Interviewer: The target is a DUF2790 domain-containing protein from Pseudomonas: MKHIKLAMIIAAAMAMPFAMASDLTDKESDRVLHKNQALVQKYAEDHGKPAPQVIKYKYGMEMDIFKVVSVSRPADVCRVVPARITYEDSQGSLNTIEYLVMGTGCRSDG

The starting binder is a nanobody, numbered sequentially along its chain: QVQLQESGGGLVQPGGSLRLSCAASGTIAGSFLMGWYRQAPGKERELVASIFRDGGTNYAESVEGRFTISRDNVKNTLYLQMNSLKPEDTAMYYCRDFTTDSWGQGTQVTVSS

Folding the sequences together gives this model.
Amino acid sequence: MKHIKLAMIIAAAMAMPFAMASDLTDKESDRVLHKNQALVQKYAEDHGKPAPQVIKYKYGMEMDIFKVVSVSRPADVCRVVPARITYEDSQGSLNTIEYLVMGTGCRSDG
Amino acid sequence: QVQLQESGGGLVQPGGSLRLSCAASGTIAGSFLMGWYRQAPGKERELVASIFRDGGTNYAESVEGRFTISRDNVKNTLYLQMNSLKPEDTAMYYCRDFTTDSWGQGTQVTVSS
């Protein structure tokens, strides 16, 4: 019985990495967002709050921003990339919104 | 590189009005979120109002109903209309573009009788 339970756990873990490994993934953008997620997780733990779910921005979305906790810097590449803002709402809850912006690796002179 | 310049601050009596402007040296049409902050002497800088690329707005509770944020993507200018001003609104007011993490130099608002 112990070996059967262990095998099931191993099989589940192996399936997850395969589903997330895409050749189209921007490694630098993923690194930026992963660092931001870790910062937000630590902030949530330090303040005794649940870590927020990441919600993608939709046009016309109402956002009750009381205090900005963090804003991820866009990846240093010249293309549209995701960025995140984490904020406390007026009820004290943490919220994270993901949106698209141009990365910072474009030439500024034109 | 976008530069931000605030204007419109000044001395005003309680109950008065002021309109702050934040002129950008380049386009703000792609900026996801812009906002106004204020900082009174000895206090932390606080978010007063923010506006999204699509026009959605948010306000600090202390200014809700009295202040109105707007943006003009054609003129590349962010505005803050300030009505029913109180002495506690006295502060240096700063414009911020969150996408580039750009700040203006600030404009002083002083509300005193």
């Amino acid at each position: 019985m112990k070996h059967i339970k262990l095998a099931m756990i191993i099989a589940a873990a192996m399936a997850m990495p395969f589903a997330m490994a895409s050749d189209l993934t921007d490694k630098e953008s993923d690194r930026v967002l992963h660092k931001n997620q870790a910062l937000v997780q630590k902030y949530a733990e330090d303040h005794g709050k649940p870590a927020p779910q990441v919600i993608k921005y939709k046009y016309g979305m109402e956002m009750d921003i009381f205090k900005v906790v963090s804003v991820s810097r866009p990846a240093d590449v010249c293309r549209v990339v995701p960025a995140r803002i984490t904020y406390e709402d007026s009820q004290g809850s943490l919220n994270t919104i993901e949106y698209l912006v141009m990365g910072t690796g474009c030439r500024s002179d034109g | 590189q976008v530069q931000l310049q605030e204007s419109g601050g000044g001395l005003v009596q309680p109950g008065g009005s002021l309109r702050l402007s934040c002129a950008a040296s380049g386009t703000i049409a792609g900026s996801f979120l812009m906002g106004w902050y204020r900082q009174a002497p000895g206090k932390e800088r606080e978010l007063v109002a923010s506006i999204f690329r699509d026009g959605g707005t948010n306000y600090a509770e202390s200014v809700e109903g009295r202040f109105t944020i707007s943006r003009d993507n054609v003129k590349n200018t962010l505005y803050l209309q300030m009505n029913s001003l109180k002495p506690e609104d006295t502060a240096m007011y700063y414009c911020r573009d969150f996408t580039t993490d750009s700040w203006g130099q600030g404009t002083q608002v002083t509300v005193s009788s």

Where do they meet?

Designer: The target offers hydrophobic strand residues, including V68, V71, I85 and Y99, and loops spanning Y57 to I65 and R73 to P74. All structures and effects here are computed predictions, with no experimental confirmation. Each mutant is compared with the reference, the best design so far.

Interviewer: What do D54V in CDR2 and T99F in CDR3 do?

Designer: Predicted affinity falls, and no reliable pose emerges. Binder D54 originally hydrogen-bonds to target Y57, which valine's side chain cannot do, while binder T99 just grazes target P74. Either substitution could be responsible.

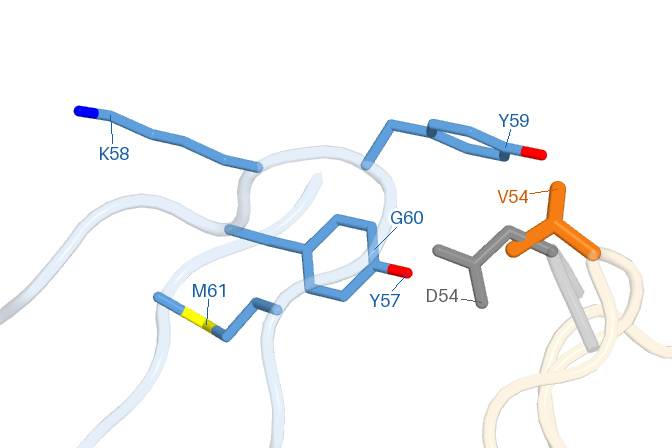
D54V overlaid on the reference pose near target Y57 to M61, with the old side chain gray, the new orange and the target blue. Each close-up shows one of several predicted models, with close polar atoms joined by dashes; the text counts only contacts that most of the models share.

Interviewer: And R96I with T100S, both in CDR3?

Designer: The modelled interface improves, making this the reference. Neither position holds a steady contact before or after. Binder L33 newly packs against target I65, so the effect may be indirect.

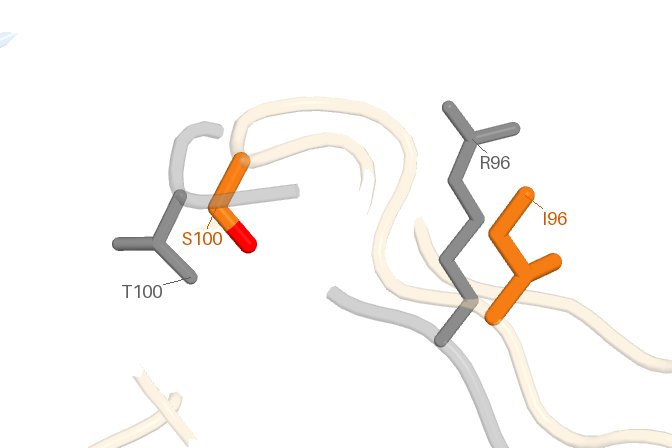
R96I and T100S, with no target residue close enough to draw.

Interviewer: What about R53I in CDR2 with F98H?

Designer: This mutant underperforms in silico. Binder R53's hydrogen bond to the target's L100 backbone disappears, as does binder N58's to the M63 backbone. The more polar histidine keeps target V68 but loses V71, perhaps suiting those valines poorly.

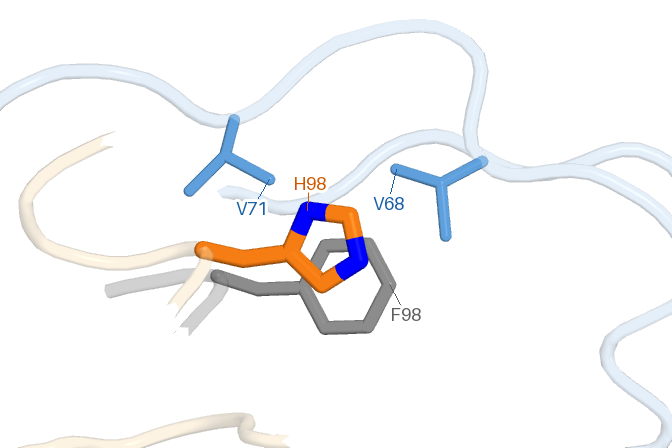
F98H beside target V68 and V71.

Interviewer: Suppose we take F32L in CDR1 with F52L.

Designer: Predicted affinity rises sharply, and both are carried forward. Binder L32 keeps target Y57 and Y99 and adds I85, while L52 keeps M63 but gives up I65. Binder T99 now packs against and hydrogen-bonds to target Y99, and binder D101 reaches target V71. Smaller hydrophobic side chains may let CDR3 settle closer, though the credit is shared.

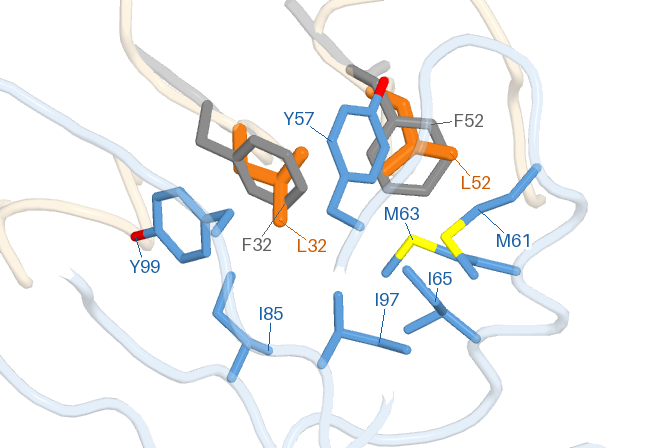
F32L and F52L among target Y57, M63, I65, I85 and Y99.

Interviewer: How does G30R in CDR1 fare?

Designer: It is predicted to bind worse. Glycine brushes target V101, and arginine finds no steady partner. That explains little, though the loop may need glycine's flexibility.

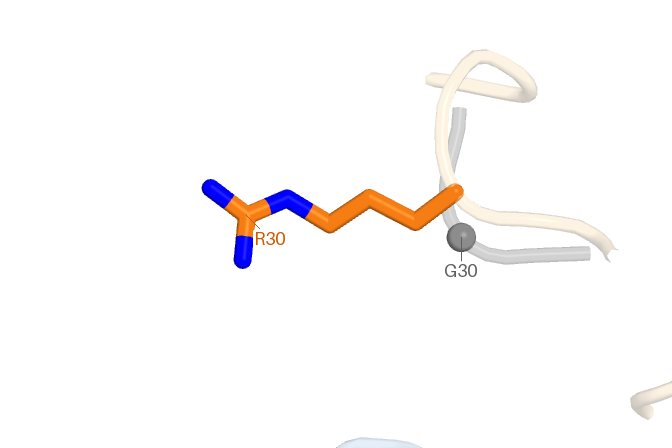
G30R, with no target residue within drawing range.

Interviewer: And L52F with S100T?

Designer: The modelled interface deteriorates badly, leaving no dependable pose. In the reference, binder L52 rests on target M63 and S100 skims target R73. Extra bulk may crowd this arrangement, although the starting design accommodates both residues.

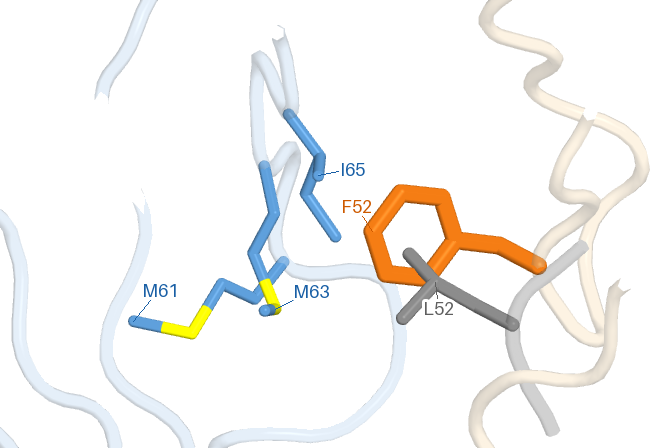
L52F near target M61, M63 and I65.

Interviewer: What does I96R do alone?

Designer: The predicted effect is positive, so arginine returns to the reference. Unlike isoleucine, it lightly touches target V68 and V71, and binder D101 gains packing against target R73. Arginine may help position CDR3. This hints that T100S drives the earlier paired gain, but the background has changed.

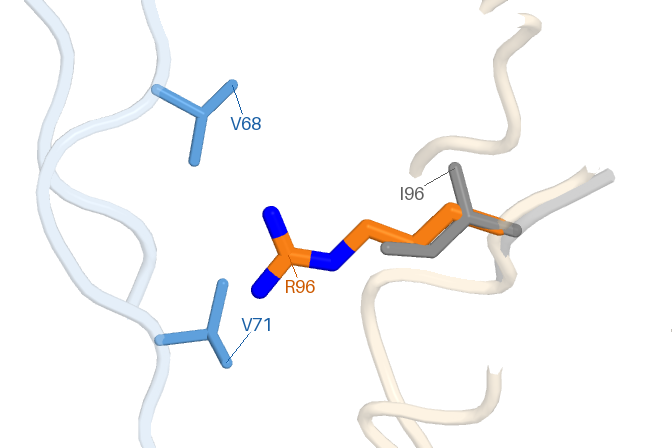
I96R beside target V68 and V71.

Interviewer: How about D54N?

Designer: Predicted affinity drops. Asparagine still packs on target Y59, but trades hydrogen bonds with Y57 and the G60 backbone for bonding to the M61 backbone. Binder N58 also loses its packing on target D64, and binder T99 on P74. Aspartate's carboxylate, a strong hydrogen-bond acceptor, seems to suit this loop better than an amide.

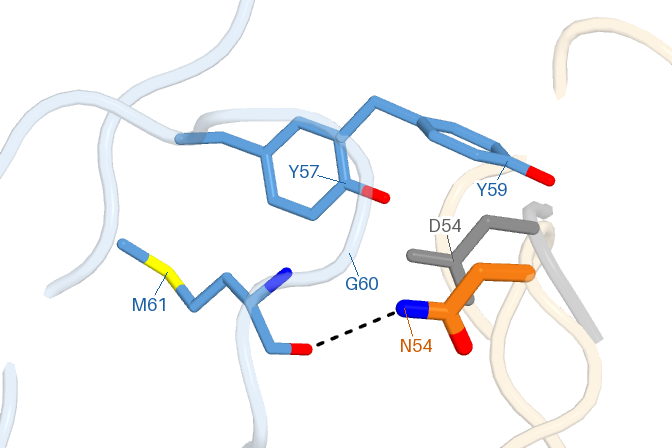
D54N with target Y57, Y59, G60 and M61.

Interviewer: What happens with G30D and F98Y?

Designer: The pair is predicted to bind much worse. Yet binder D30 packs on target V101, and Y98 adds I85 to V68 and V71, while binder N58 loses its packing on target D64. Placing a charge and a hydroxyl against hydrophobic residues may cost more than the added contact returns.

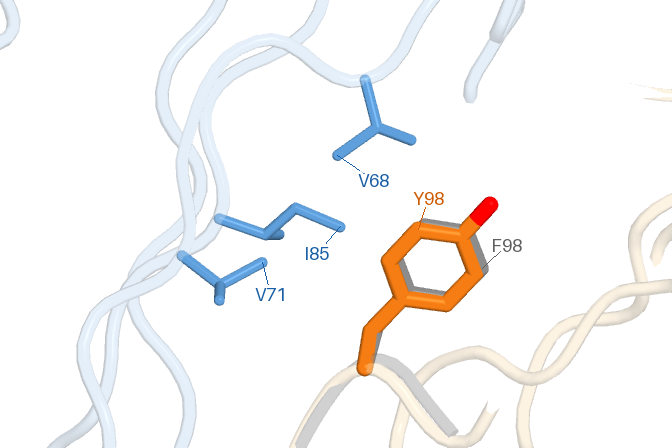
F98Y against target V68, V71 and I85.

Interviewer: And A29S in CDR1 with R53I?

Designer: Predicted affinity is essentially unchanged, and the reference stays. Position 29 has no steady partner either way. By now binder R53 only grazes target Y57, Y99 and L100, and isoleucine packs on Y57. With no backbone hydrogen bond left to lose, the position appears tolerant.

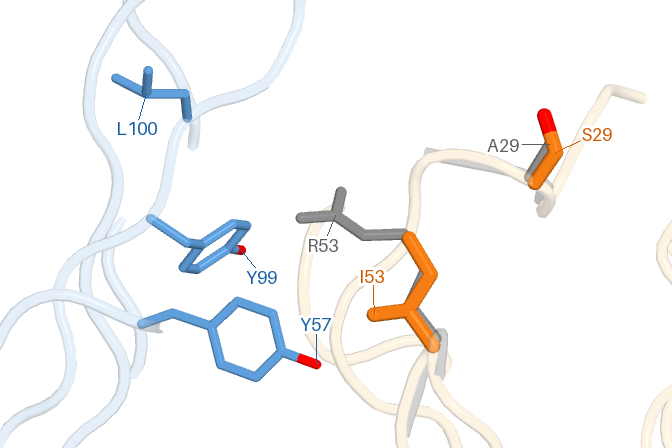
R53I and A29S, with target Y57, Y99 and L100.

Interviewer: What does N58L in CDR2 do?

Designer: The predicted effect is strongly negative. Leucine preserves packing on target D64 and I65, but cannot reproduce asparagine's hydrogen bonds to the backbone of M63 and I65. Since this substitution comes alone, those bonds look important.

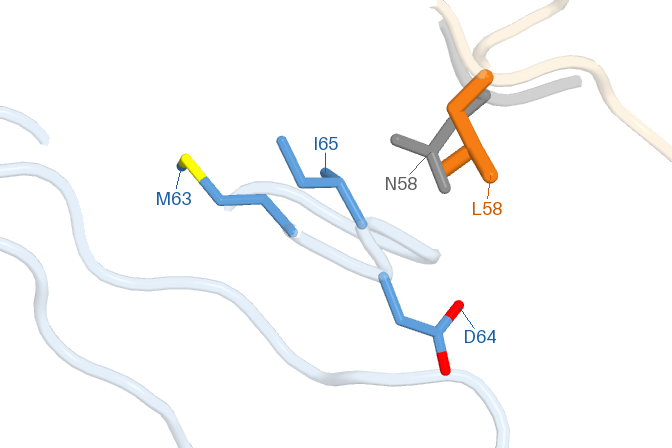
N58L alongside target M63, D64 and I65.

Interviewer: How do L52I and D101E fare?

Designer: They underperform in silico by a wide margin. Binder I52 still meets target M63. Binder E101 keeps aspartate's salt bridge with target R73 but loses its packing on V71 and R73. Glutamate's extra length or isoleucine's branching near the backbone may spoil the fit.

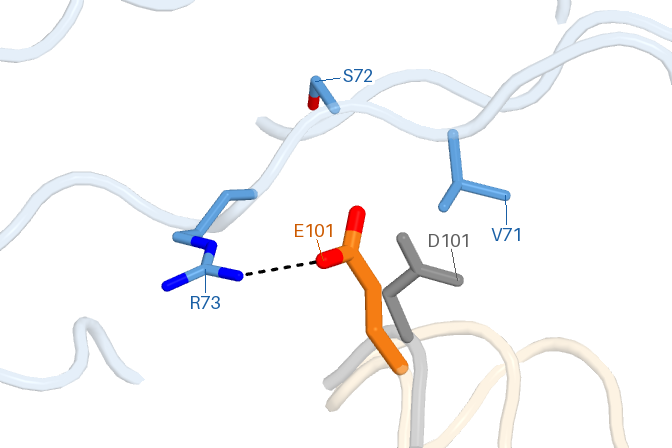
D101E near target V71, S72 and R73.

Interviewer: What about L32M with L33E?

Designer: Predicted affinity falls steeply, with no trustworthy pose. In the reference, binder L32 packs on target Y57, I85 and Y99, and L33 on I65 and I85. Burying glutamate between isoleucines is plausibly costly, though methionine may contribute.

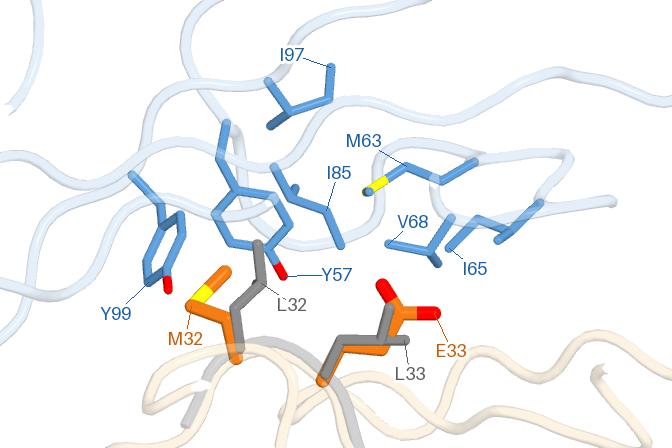
L32M and L33E overlaid on the reference pose, near target Y57, I65, I85 and Y99.

Interviewer: And R96I with D101I?

Designer: The modelled interface deteriorates. Binder I101 packs on target V71 and R73 but cannot form the salt bridge. Position 96 loses its light touch on the target's valines, and binder T99 leaves target P74. Isoleucine at 96 is already the poorer choice alone, so the salt bridge's share is unclear.

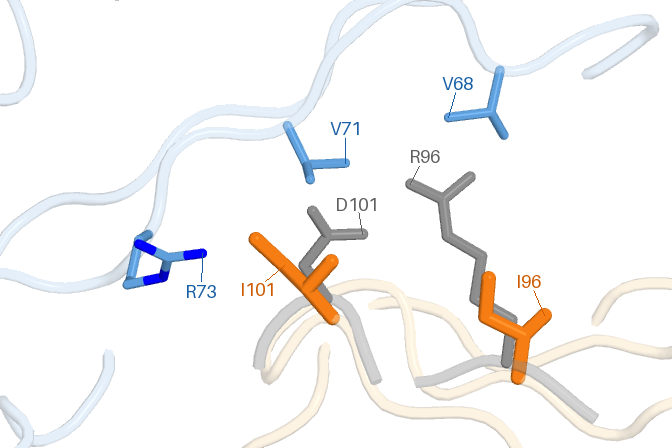
D101I and R96I with target V68, V71 and R73.

Interviewer: What comes of G30I with R96W?

Designer: This mutant is predicted to bind far worse, and its placement is uncertain. Binder G30 only brushes target V101, and R96 only V68 and V71, so lost contacts explain little. Either bulky replacement might distort its loop.

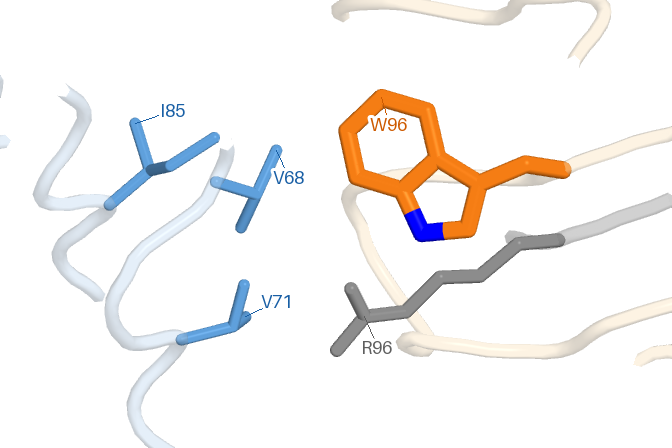
R96W near target V68, V71 and I85.

Interviewer: And T99F with D101N?

Designer: It underperforms heavily in silico, with no credible pose. Binder T99 normally packs on target P74 and V101 and hydrogen-bonds to target Y99. Phenylalanine lacks the hydroxyl, and asparagine lacks the charge that pairs binder D101 with target R73. Either loss could matter.

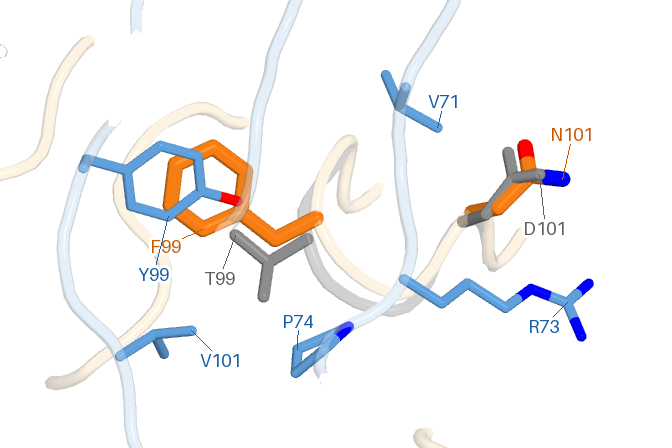
T99F and D101N overlaid on the reference pose, near target V71, R73, P74, Y99 and V101.

Interviewer: Which design comes out best overall?

Designer: The one carrying F32L, F52L and T100S, with R96 restored. It has a confidently modelled interface and is predicted to bind far better than the start: QVQLQESGGGLVQPGGSLRLSCAASGTIAGSLLMGWYRQAPGKERELVASILRDGGTNYAESVEGRFTISRDNVKNTLYLQMNSLKPEDTAMYYCRDFTSDSWGQGTQVTVSS

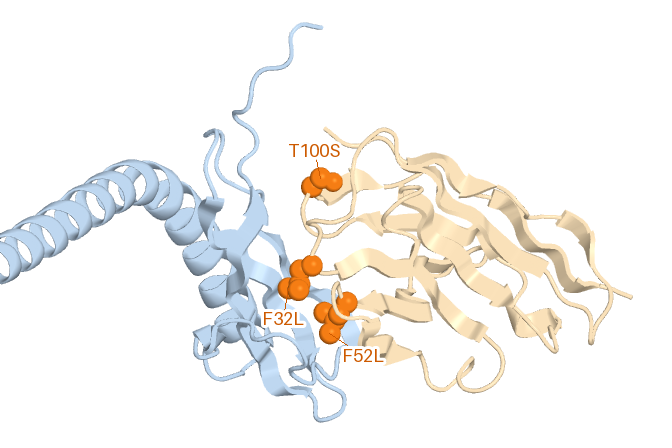
The final complex, with the target pale blue, the binder pale orange and side chains differing from the start as orange spheres.

Interviewer: So what does this target want from a binder?

Designer: The predictions favor moderately sized hydrophobic side chains on its hydrophobic surface: binder L32 and L33 around target I85, L52 on M63, and F98 on V68 and V71. They also favor short polar partners: binder D54 for target Y57 and the G60 backbone, N58 for the M63 and I65 backbone, T99 for target Y99, and D101 for R73. Binder R96, G30 and S100 are worth keeping despite little contact, while 29 and 53 look tolerant.

The clearest things to avoid, from single substitutions, are changing D54 to asparagine, N58 to leucine, G30 to arginine or R96 to isoleucine. Paired substitutions also caution against polar groups at 33 and 98, added bulk at 52 and 99, and a longer or uncharged side chain at 101.